Editing a minibinder against a Hint domain-containing protein

The target is a Hint domain-containing protein from Rhodobacterales.

Target sequence: MSDDRRDLINAGTNSDSIDLKSADSERVSETISEQPRLKPGSQVVPCFTPGTMIATIKGERPAEDLREGDKVITRDNGIQEIRWAGKKTLNGKELTLDHHLKPVLIREGALGQGLPERDMLVSPDHRLLVANDKTALHFDEREVLVAAKHLVNNRGIEVKNAHSATYIHFLFDRHEVVLSNGAWSESFQPGTQSLAGMGKEHQDEILDLFPDLDTTKGRERHSVVRKSLKKIEALLLKQ

Starting minibinder sequence: SRQEAYREAWRLADRVAYLSRSGSREARRERPRAAREAAEYIRAYRDDRDPESRRVFELRAQGLGWYEIARRLQ

Structure prediction before any mutation:
């Protein structure tokens, strides 16, 4: 119940100001501009982990092997090219200090309908597509997005204690729904908080590709493609 | 709408894939009907602007796995 609340894990600032060596001058510039800088790493953005198989026009490919230009199957817009791919590895020290960053294990079949087709590790904020009679009944939506942390249960979806975690994300021209281990889940959605949660290098790369993302209209092009359930709403799917 | 039909066609293709993995007698009996329904939605959908995506969907709706779909796109 407190997964995405005031839990600003580690306050993010405990090591950021020192470890921002490649972006040290830019971080200072951002604070001087009087925009509050959200702490990097204060939340884990939607991500896949290595070994997750993404459906592409060349078959299922490991997420860690996909690059800009690779053509991925999407639920809403057919075949789409990856515009940006990034990854970040969190070490055991970071994961020990910040339980909110730990990956969620979704065992084979735990989402229903035999999905995912094999065990899958995702970041806690990564949203899965859920489409069943309960979503229609409770939300008047045939399909919703639900963060993995809100799906945790005692029947195959659990937070995994890991010595390290590598998180991989893909950006398209729009927010997309892709196949990961046979289950539909989201691509990276560049919003104010998700961009702030990335490292400076990644933020700069994304803003070079989509410079209008610092505006409301640019961010609307990447708006979420389904209703995203809050934690309390997700409880209705577990009944 | 066209978007709703596309999403429903994907739900049917997802069901065909599930039934193909199941292997049960019931799944084998249901799968041909599910595949026919998916094909009808594909025909009604008619998006000529993206024939490769349509082809991928058609192959998926036949119950093919992603490896075989990729081979057929070569």
């Amino acid at each position: 119940m407190s997964d995405d609340r005031r839990d600003l894990i580690n306050a993010g600032t405990n090591s950021d100001s020192i470890d921002l060596k490649s972006a040290d001058s830019e971080r200072v510039s951002e604070t001087i501009s009087e925009q509050p800088r959200l702490k990097p790493g204060s939340q884990v953005v939607p991500c896949f982990t290595p070994g997750t198989m993404i459906a592409t026009i060349k078959g299922e490919r490991p997420a860690e092997d996909l690059r800009e230009g690779d053509k991925v199957i999407t639920r809403d817009n057919g075949i789409q090219e990856i515009r940006w791919a990034g990854k970040k590895t969190l070490n055991g020290k970071e994961l020990t200090l910040d339980h909110h960053l730990k990956p969620v294990l979704i065992r084979e079949g735990a989402l229903g309908q035999g999905l995912p087709e094999r065990d899958m590790l995702v970041s806690p904020d990564h949203r899965l597509l859920v489409a069943n009679d309960k979503t229609a009944l409770h939300f008047d939506e045939r399909e919703v997005l639900v963060a993995a942390k809100h799906l945790v249960n005692n029947r195959g979806i659990e937070v995994k204690n890991a010595h390290s975690a590598t998180y991989i994300h893909f950006l398209f021209d729009r927010h997309e729904v892709v196949l990961s281990n046979g289950a539909w889940s989201e691509s990276f959605q560049p919003g104010t908080q998700s961009l702030a949660g990335m490292g400076k290098e990644h933020q700069d790369e994304i803003l070079d590709l989509f410079p209008d993302l610092d505006t409301t209209k640019g961010r609307e092009r990447h708006s979420v493609v389904r209703k995203s359930l809050k934690k309390i709403e997700a409880l209705l799917l577990k009944q | 709408s066209r978007q709703e039909a596309y999403r429903e066609a994907w739900r049917l293709a997802d069901r065909v894939a599930y039934l193909s993995r199941s292997g049960s007698r019931e799944a084998r009996r249901e799968r041909p009907r599910a595949a026919r329904e998916a094909a009808e939605y594909i025909r009604a959908y008619r998006d000529d602007r993206d024939p490769e995506s349509r082809r991928v969907f058609e192959l998926r709706a036949q119950g093919l796995g992603w490896y075989e779909i990729a081979r057929r796109l070569q």

All structures and binding outcomes here are predictions from computer models of the complex, not measurements.

Q: What happens when the binder takes two edits, arginine 60 to histidine and leucine 73 to lysine?

A: The pair is predicted to be harmless but no help, so the starting design remains the template, the best design so far. In the binder's third helix, Arg60 only grazes the target's Glu117, and histidine finds no lasting partner. In the fourth helix, Lys73 rests against the target's Ile57 as leucine does, probably through the hydrocarbon part of its side chain. The binder's Trp10 also loses contact with the target's Ile73.

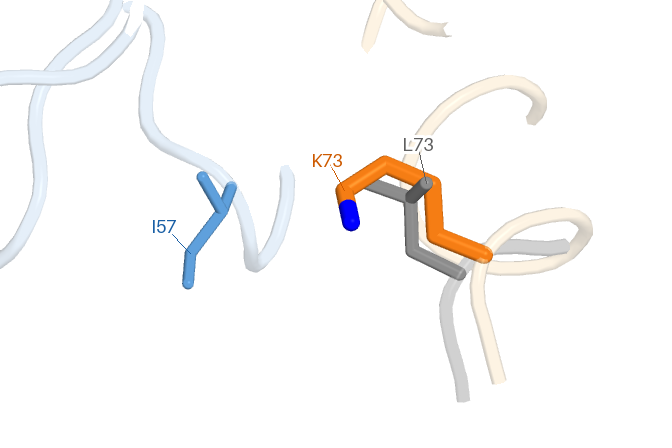
Leucine 73 to lysine beside the target's Ile57, with the old side chain in gray, the new one in orange and the target in blue. Each close-up shows one of several predicted models, with close polar atoms joined by dashes; the text goes by what most predictions agree on, which may be fewer bonds.

Q: How does the binder fare with tyrosine 67 to asparagine?

A: This edit is predicted to stabilize the complex, and the variant becomes the template. Tyr67, in the fourth helix, hardly reaches the target's Gly59, whereas asparagine forms a hydrogen bond to the backbone of the target's Glu60. A short amide appears to suit this spot because it can meet a main-chain polar group that the bulky ring leaves unused.

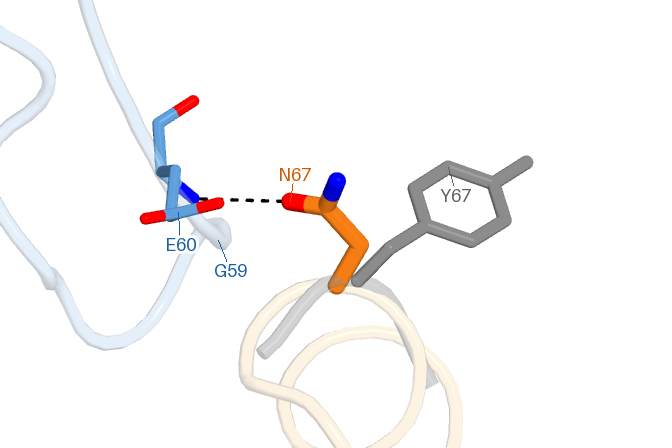
Tyrosine 67 to asparagine, with the target's Gly59 and Glu60.

Q: What does arginine 7 to glutamine do in the binder's first helix?

A: The variant is inferior by the score and is set aside. Arg7 forms a salt bridge with the target's Asp76 and lies against the target's Arg226, despite their shared positive charge. Glutamine gives up both and touches the target's Glu143 instead, while the binder's Arg11 loses its salt bridge to that same glutamate. The new contact probably returns too little to cover these combined losses.

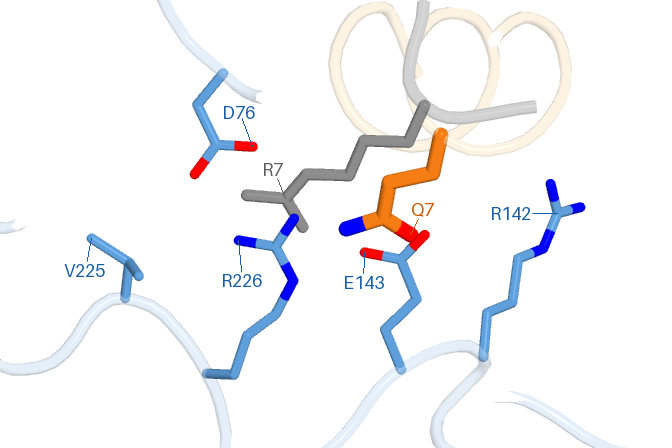
Arginine 7 to glutamine, with the target's Asp76, Arg142, Glu143, Val225 and Arg226.

Q: What comes of arginine 60 to tyrosine?

A: It is predicted to be advantageous, and the template now carries Tyr60 along with Asn67. In the previous template, this third-helix arginine has no lasting contact with the target, while tyrosine just brushes the target's Trp184. A large aromatic ring is a plausible neighbor for tryptophan, but so faint a contact does not fully explain the gain. The improvement also comes despite two losses: the binder's Arg7 no longer forms a salt bridge with the target's Asp76, and its Trp10 leaves the target's Ile73.

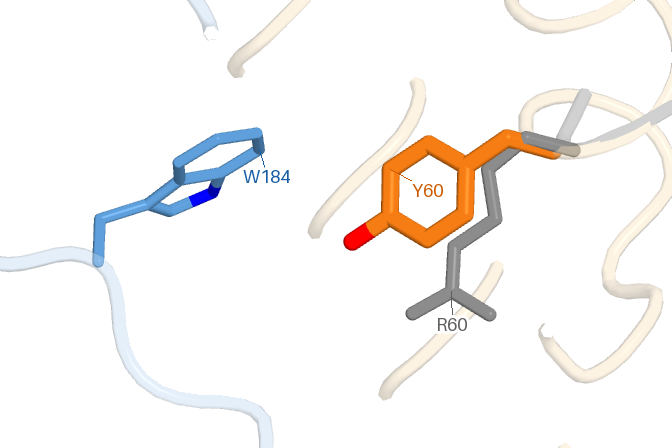
Arginine 60 to tyrosine, with the target's Trp184.

Q: What is the effect of glutamate 52 to leucine?

A: The edit is predicted to be tolerated, without benefit, and the template stays as it is. Both side chains lean from the binder's third helix onto the target's Ile79. Leucine might seem the natural partner for isoleucine, but the carbon stem of glutamate may already supply what this contact needs.

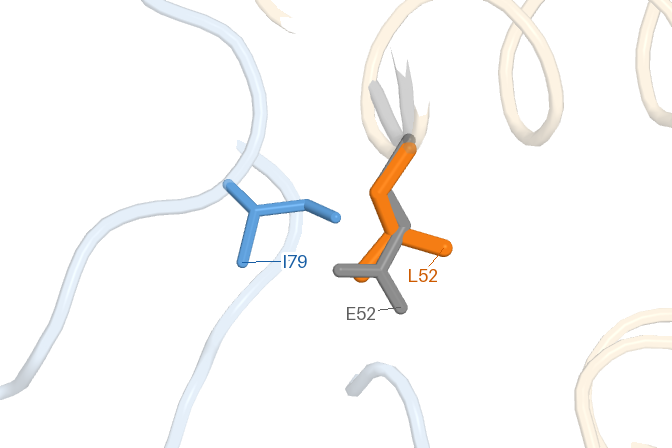
Glutamate 52 to leucine, with the target's Ile79.

Q: How does the complex respond to alanine 70 to leucine?

A: This is predicted to be severely damaging, so Ala70 stays. Alanine sits in the binder's fourth helix against Lys58 in a target loop. Leucine touches both Lys58 and Gly59 of that loop, but the binder shifts position. Its Asn67 loses the hydrogen bond to the target's Glu60 backbone, and its Arg21 no longer lies against the target's Glu117. The likely cause is crowding, with a larger side chain displacing the binder at a place where the two chains already fit closely.

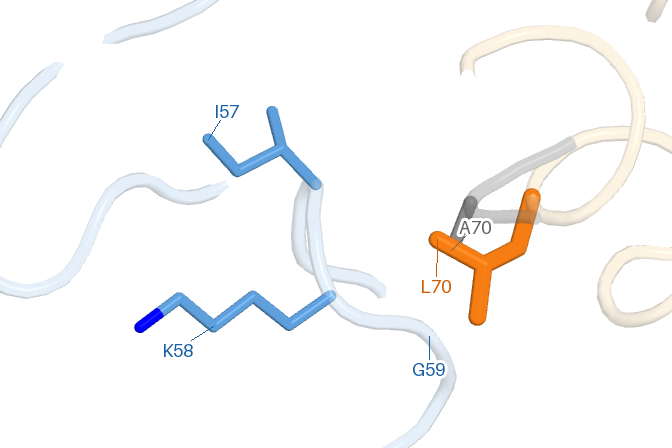
Alanine 70 to leucine, with the target's Ile57, Lys58 and Gly59.

Q: What about alanine 61 to glycine together with tryptophan 66 to alanine?

A: The variant is superior by the score, and both edits enter the template. Position 61, in the third helix, has no lasting target contact with either residue. Trp66, in the fourth helix, spreads across the target's Ala55, Glu60, Ile73 and Leu179, while the much smaller alanine touches Ala55 and Gly59. Meanwhile, the binder's Tyr60 settles against the target's Trp184, and its Asn67 comes to rest on the target's Glu60. Removing bulk may let these neighbors seat more closely, though neither edit is tested alone and the credit belongs to the pair.

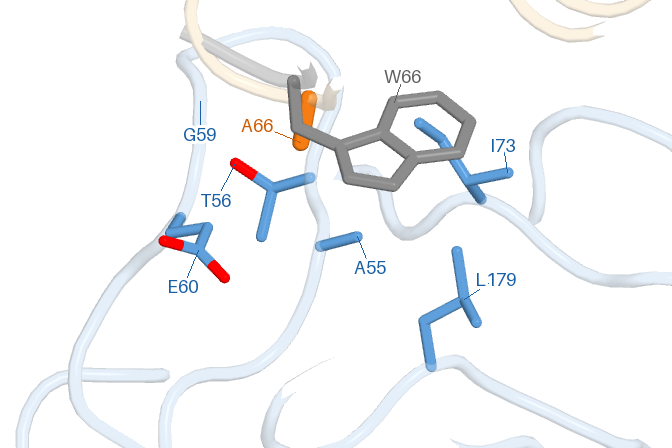
Tryptophan 66 to alanine, with the target's Ala55, Thr56, Gly59, Glu60, Ile73 and Leu179.

Q: What follows from glutamine 3 to proline plus arginine 31 to leucine?

A: The score is essentially unchanged, and neither edit is kept. Positions 3 and 31, in the binder's first and second helices, have no persistent contact with the target before or after. Proline can disrupt a helix, but it is often accommodated in the first turn, which may be why it passes here.

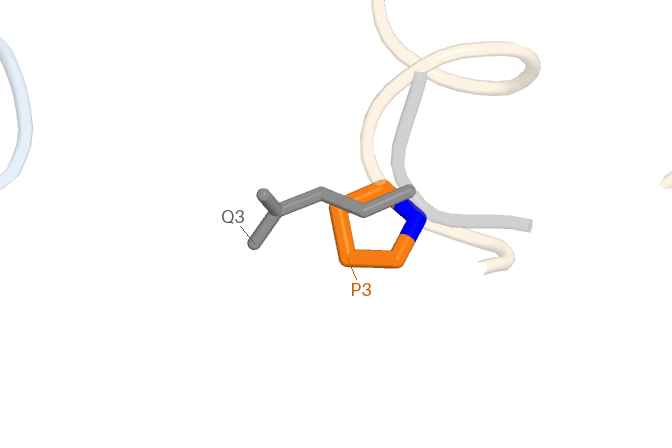
Glutamine 3 to proline, with no target residue near enough to be drawn.

Q: How does glutamate 52 to leucine behave in the template that now has Gly61 and Ala66?

A: Again it is predicted to be harmless and no more, so the template keeps glutamate. Leucine simply takes over the contact with the target's Ile79, which suggests that the negative charge at this binder position contributes little.

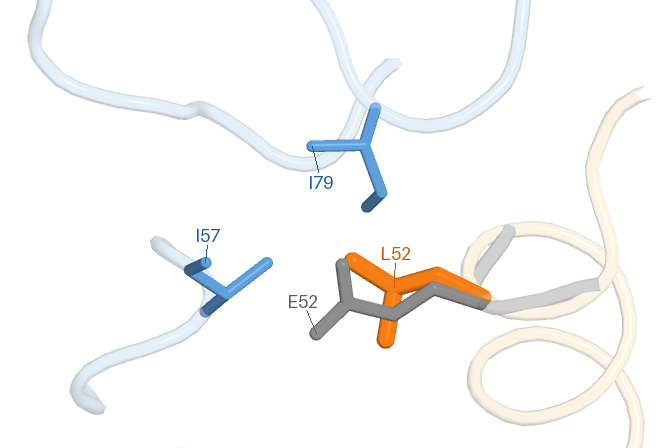
Glutamate 52 to leucine, with the target's Ile57 and Ile79.

Q: And if glutamine 3 to proline is combined with glutamate 52 to leucine?

A: The combination comes out level with the template and is not carried forward. The binder's Pro3 stays clear of the target. Its Leu52 now reaches the target's Ile57 as well as Ile79, yet this wider hydrophobic contact brings no predicted advantage.

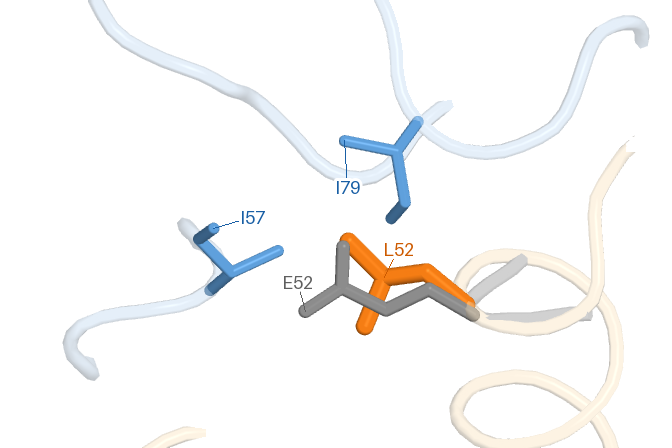
Glutamate 52 to leucine, with the target's Ile57 and Ile79.

Q: What results from arginine 7 to phenylalanine with glutamate 52 to aspartate?

A: Together they are predicted to be tolerated, with no net gain, and the template stands. In the template, Arg7 hydrogen-bonds to the backbone of the target's Val225 and lies along Arg226. Phenylalanine rests instead on the target's Arg142 and Glu143, and the shortened Asp52 scarcely reaches the target's Ile79.

The binder also shifts. Its Tyr6 trades a packing contact with the target's Asp76 for a hydrogen bond, its Arg49 meets the target's Asn77, and its Tyr60 gains a hydrogen bond to the target's Trp184. These gains may offset the losses, so arginine does not appear indispensable at position 7.

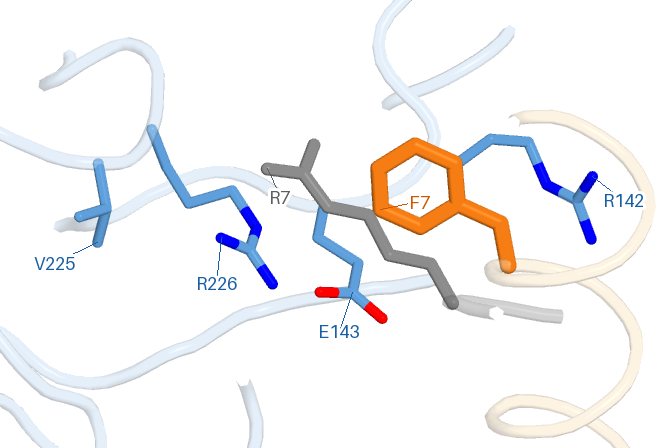
Arginine 7 to phenylalanine, with the target's Arg142, Glu143, Val225 and Arg226.

Q: What happens with asparagine 67 to tyrosine, which restores the starting residue?

A: The reversal is predicted to destabilize the complex greatly, and Asn67 is retained. Asparagine both lies against the target's Glu60 and hydrogen-bonds to its backbone, whereas tyrosine only skims the target's Gly59. With the swap now tested alone in both directions, the predictions consistently favor the small amide, probably because of this close polar fit.

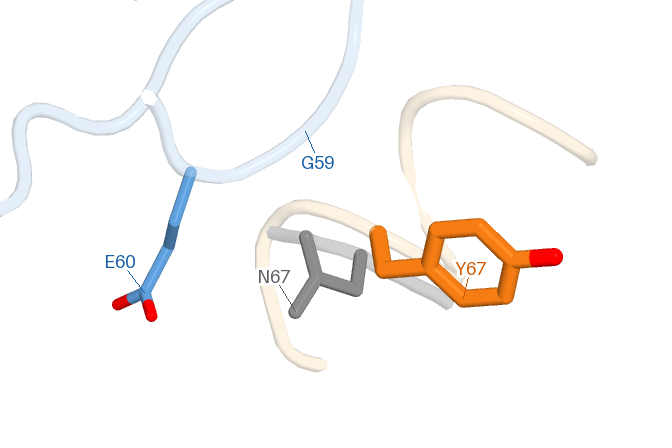
Asparagine 67 to tyrosine, with the target's Gly59 and Glu60.

Q: How does the binder's first helix take tyrosine 6 to aspartate and aspartate 14 to methionine?

A: The pair is predicted to be very harmful and is discarded. Tyr6 hydrogen-bonds to the backbone of the target's Arg75 and rests on Asp76, while aspartate in its place holds no contact and could be repelled by Asp76. The binder's Asp14 makes a salt bridge with the target's Arg75 and a hydrogen bond to Trp184. Methionine replaces these with nonpolar contacts to the target's Leu179 and Trp184.

The binder moves, and although its Trp10 regains the target's Ile73, its Arg21 loses the target's Gln113, Leu115 and Glu117. Weakening the polar network around the target's Arg75 is a plausible cause, but the harm cannot be assigned to either edit alone.

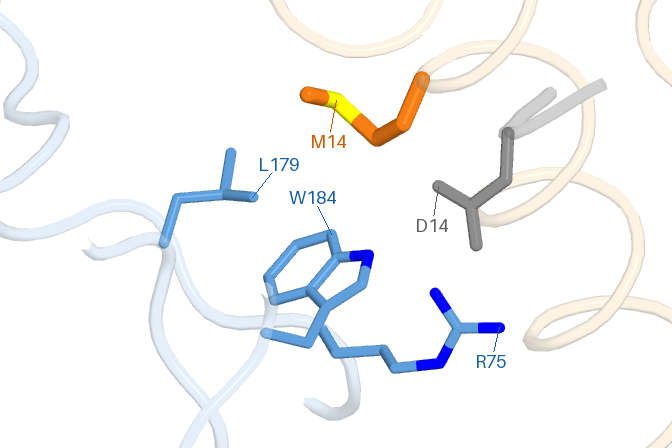
Aspartate 14 to methionine, with the target's Arg75, Leu179 and Trp184.

Q: What does glutamate 52 to isoleucine bring?

A: It is predicted to be neutral, leaving the template unchanged. Isoleucine makes only glancing contact with the target's Ile79, less than glutamate does. The binder's Arg49 gains a hydrogen bond to the target's Asp76 backbone and a contact with Asn77, while its Leu73 parts from the target's Ile57. These changes seem to balance, and position 52 again looks permissive.

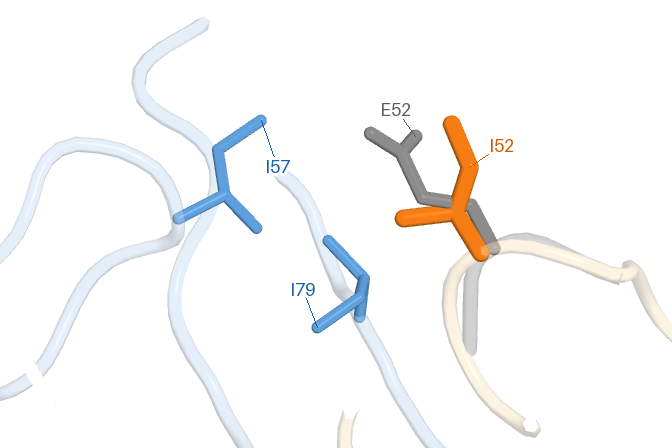
Glutamate 52 to isoleucine, with the target's Ile57 and Ile79.

Q: What is the outcome of arginine 21 to phenylalanine alongside asparagine 67 to tyrosine?

A: This variant is far inferior by the score and is not kept. The model cannot place the binder reliably, so the new side chains have no trustworthy contacts. In the template, Arg21 reaches from the first helix to hydrogen-bond with the target's Gln113 backbone and lie against Leu115 and Glu117, while Asn67 engages the target's Glu60. Neither hydrogen bond is likely to survive these edits. Tyr67 is already predicted to be very damaging by itself, however, so the effect of Phe21 remains unknown.

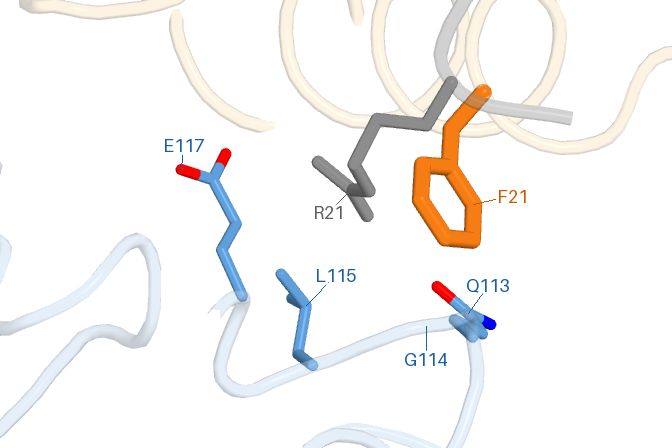
Arginine 21 to phenylalanine, with the target's Gln113, Gly114, Leu115 and Glu117.

Q: Which design is best overall?

A: It is the template carrying arginine 60 to tyrosine, alanine 61 to glycine, tryptophan 66 to alanine and tyrosine 67 to asparagine. It is far superior to the starting design by the score, and its interface is modeled with confidence.

Final minibinder sequence: SRQEAYREAWRLADRVAYLSRSGSREARRERPRAAREAAEYIRAYRDDRDPESRRVFELYGQGLGANEIARRLQ

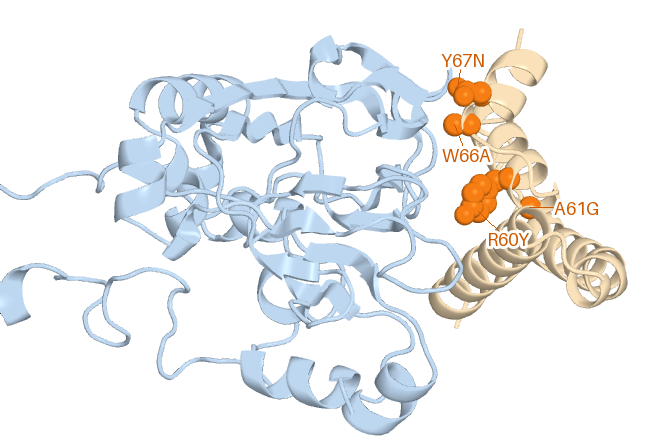
The whole final complex, with the target in pale blue, the binder in pale orange and the side chains that differ from the start as orange spheres.

Q: What does this target want from a binder?

A: Along the target's stretch from Ala55 to Glu60, the predictions favor small binder side chains: asparagine at 67 to bond with the Glu60 backbone, alanine at 70, and alanine at 66, the last tested only together with Gly61. At binder position 60 they favor tyrosine over arginine, with the ring beside the target's Trp184.

The binder's first helix carries much of the remaining interface. Tyr6, Trp10 and Asp14 offer hydrogen bonds or a negative charge to the target's Arg75, Arg21 meets the loop around the target's Gln113, and Glu8 and Arg11 pair with the target's Arg142 and Glu143, respectively. In the third helix, Ser53 and Val56 cover the target's Ile79. None of these residues is edited alone, so their individual worth is uncertain.

Binder positions 3, 31 and 52 accept the substitutions tried, with no predicted gain. The predictions argue against tyrosine at 67, leucine at 70, glutamine at 7, and the combination of Asp6 with Met14. Overall, they favor a close fit with well-placed polar groups over added hydrophobic bulk.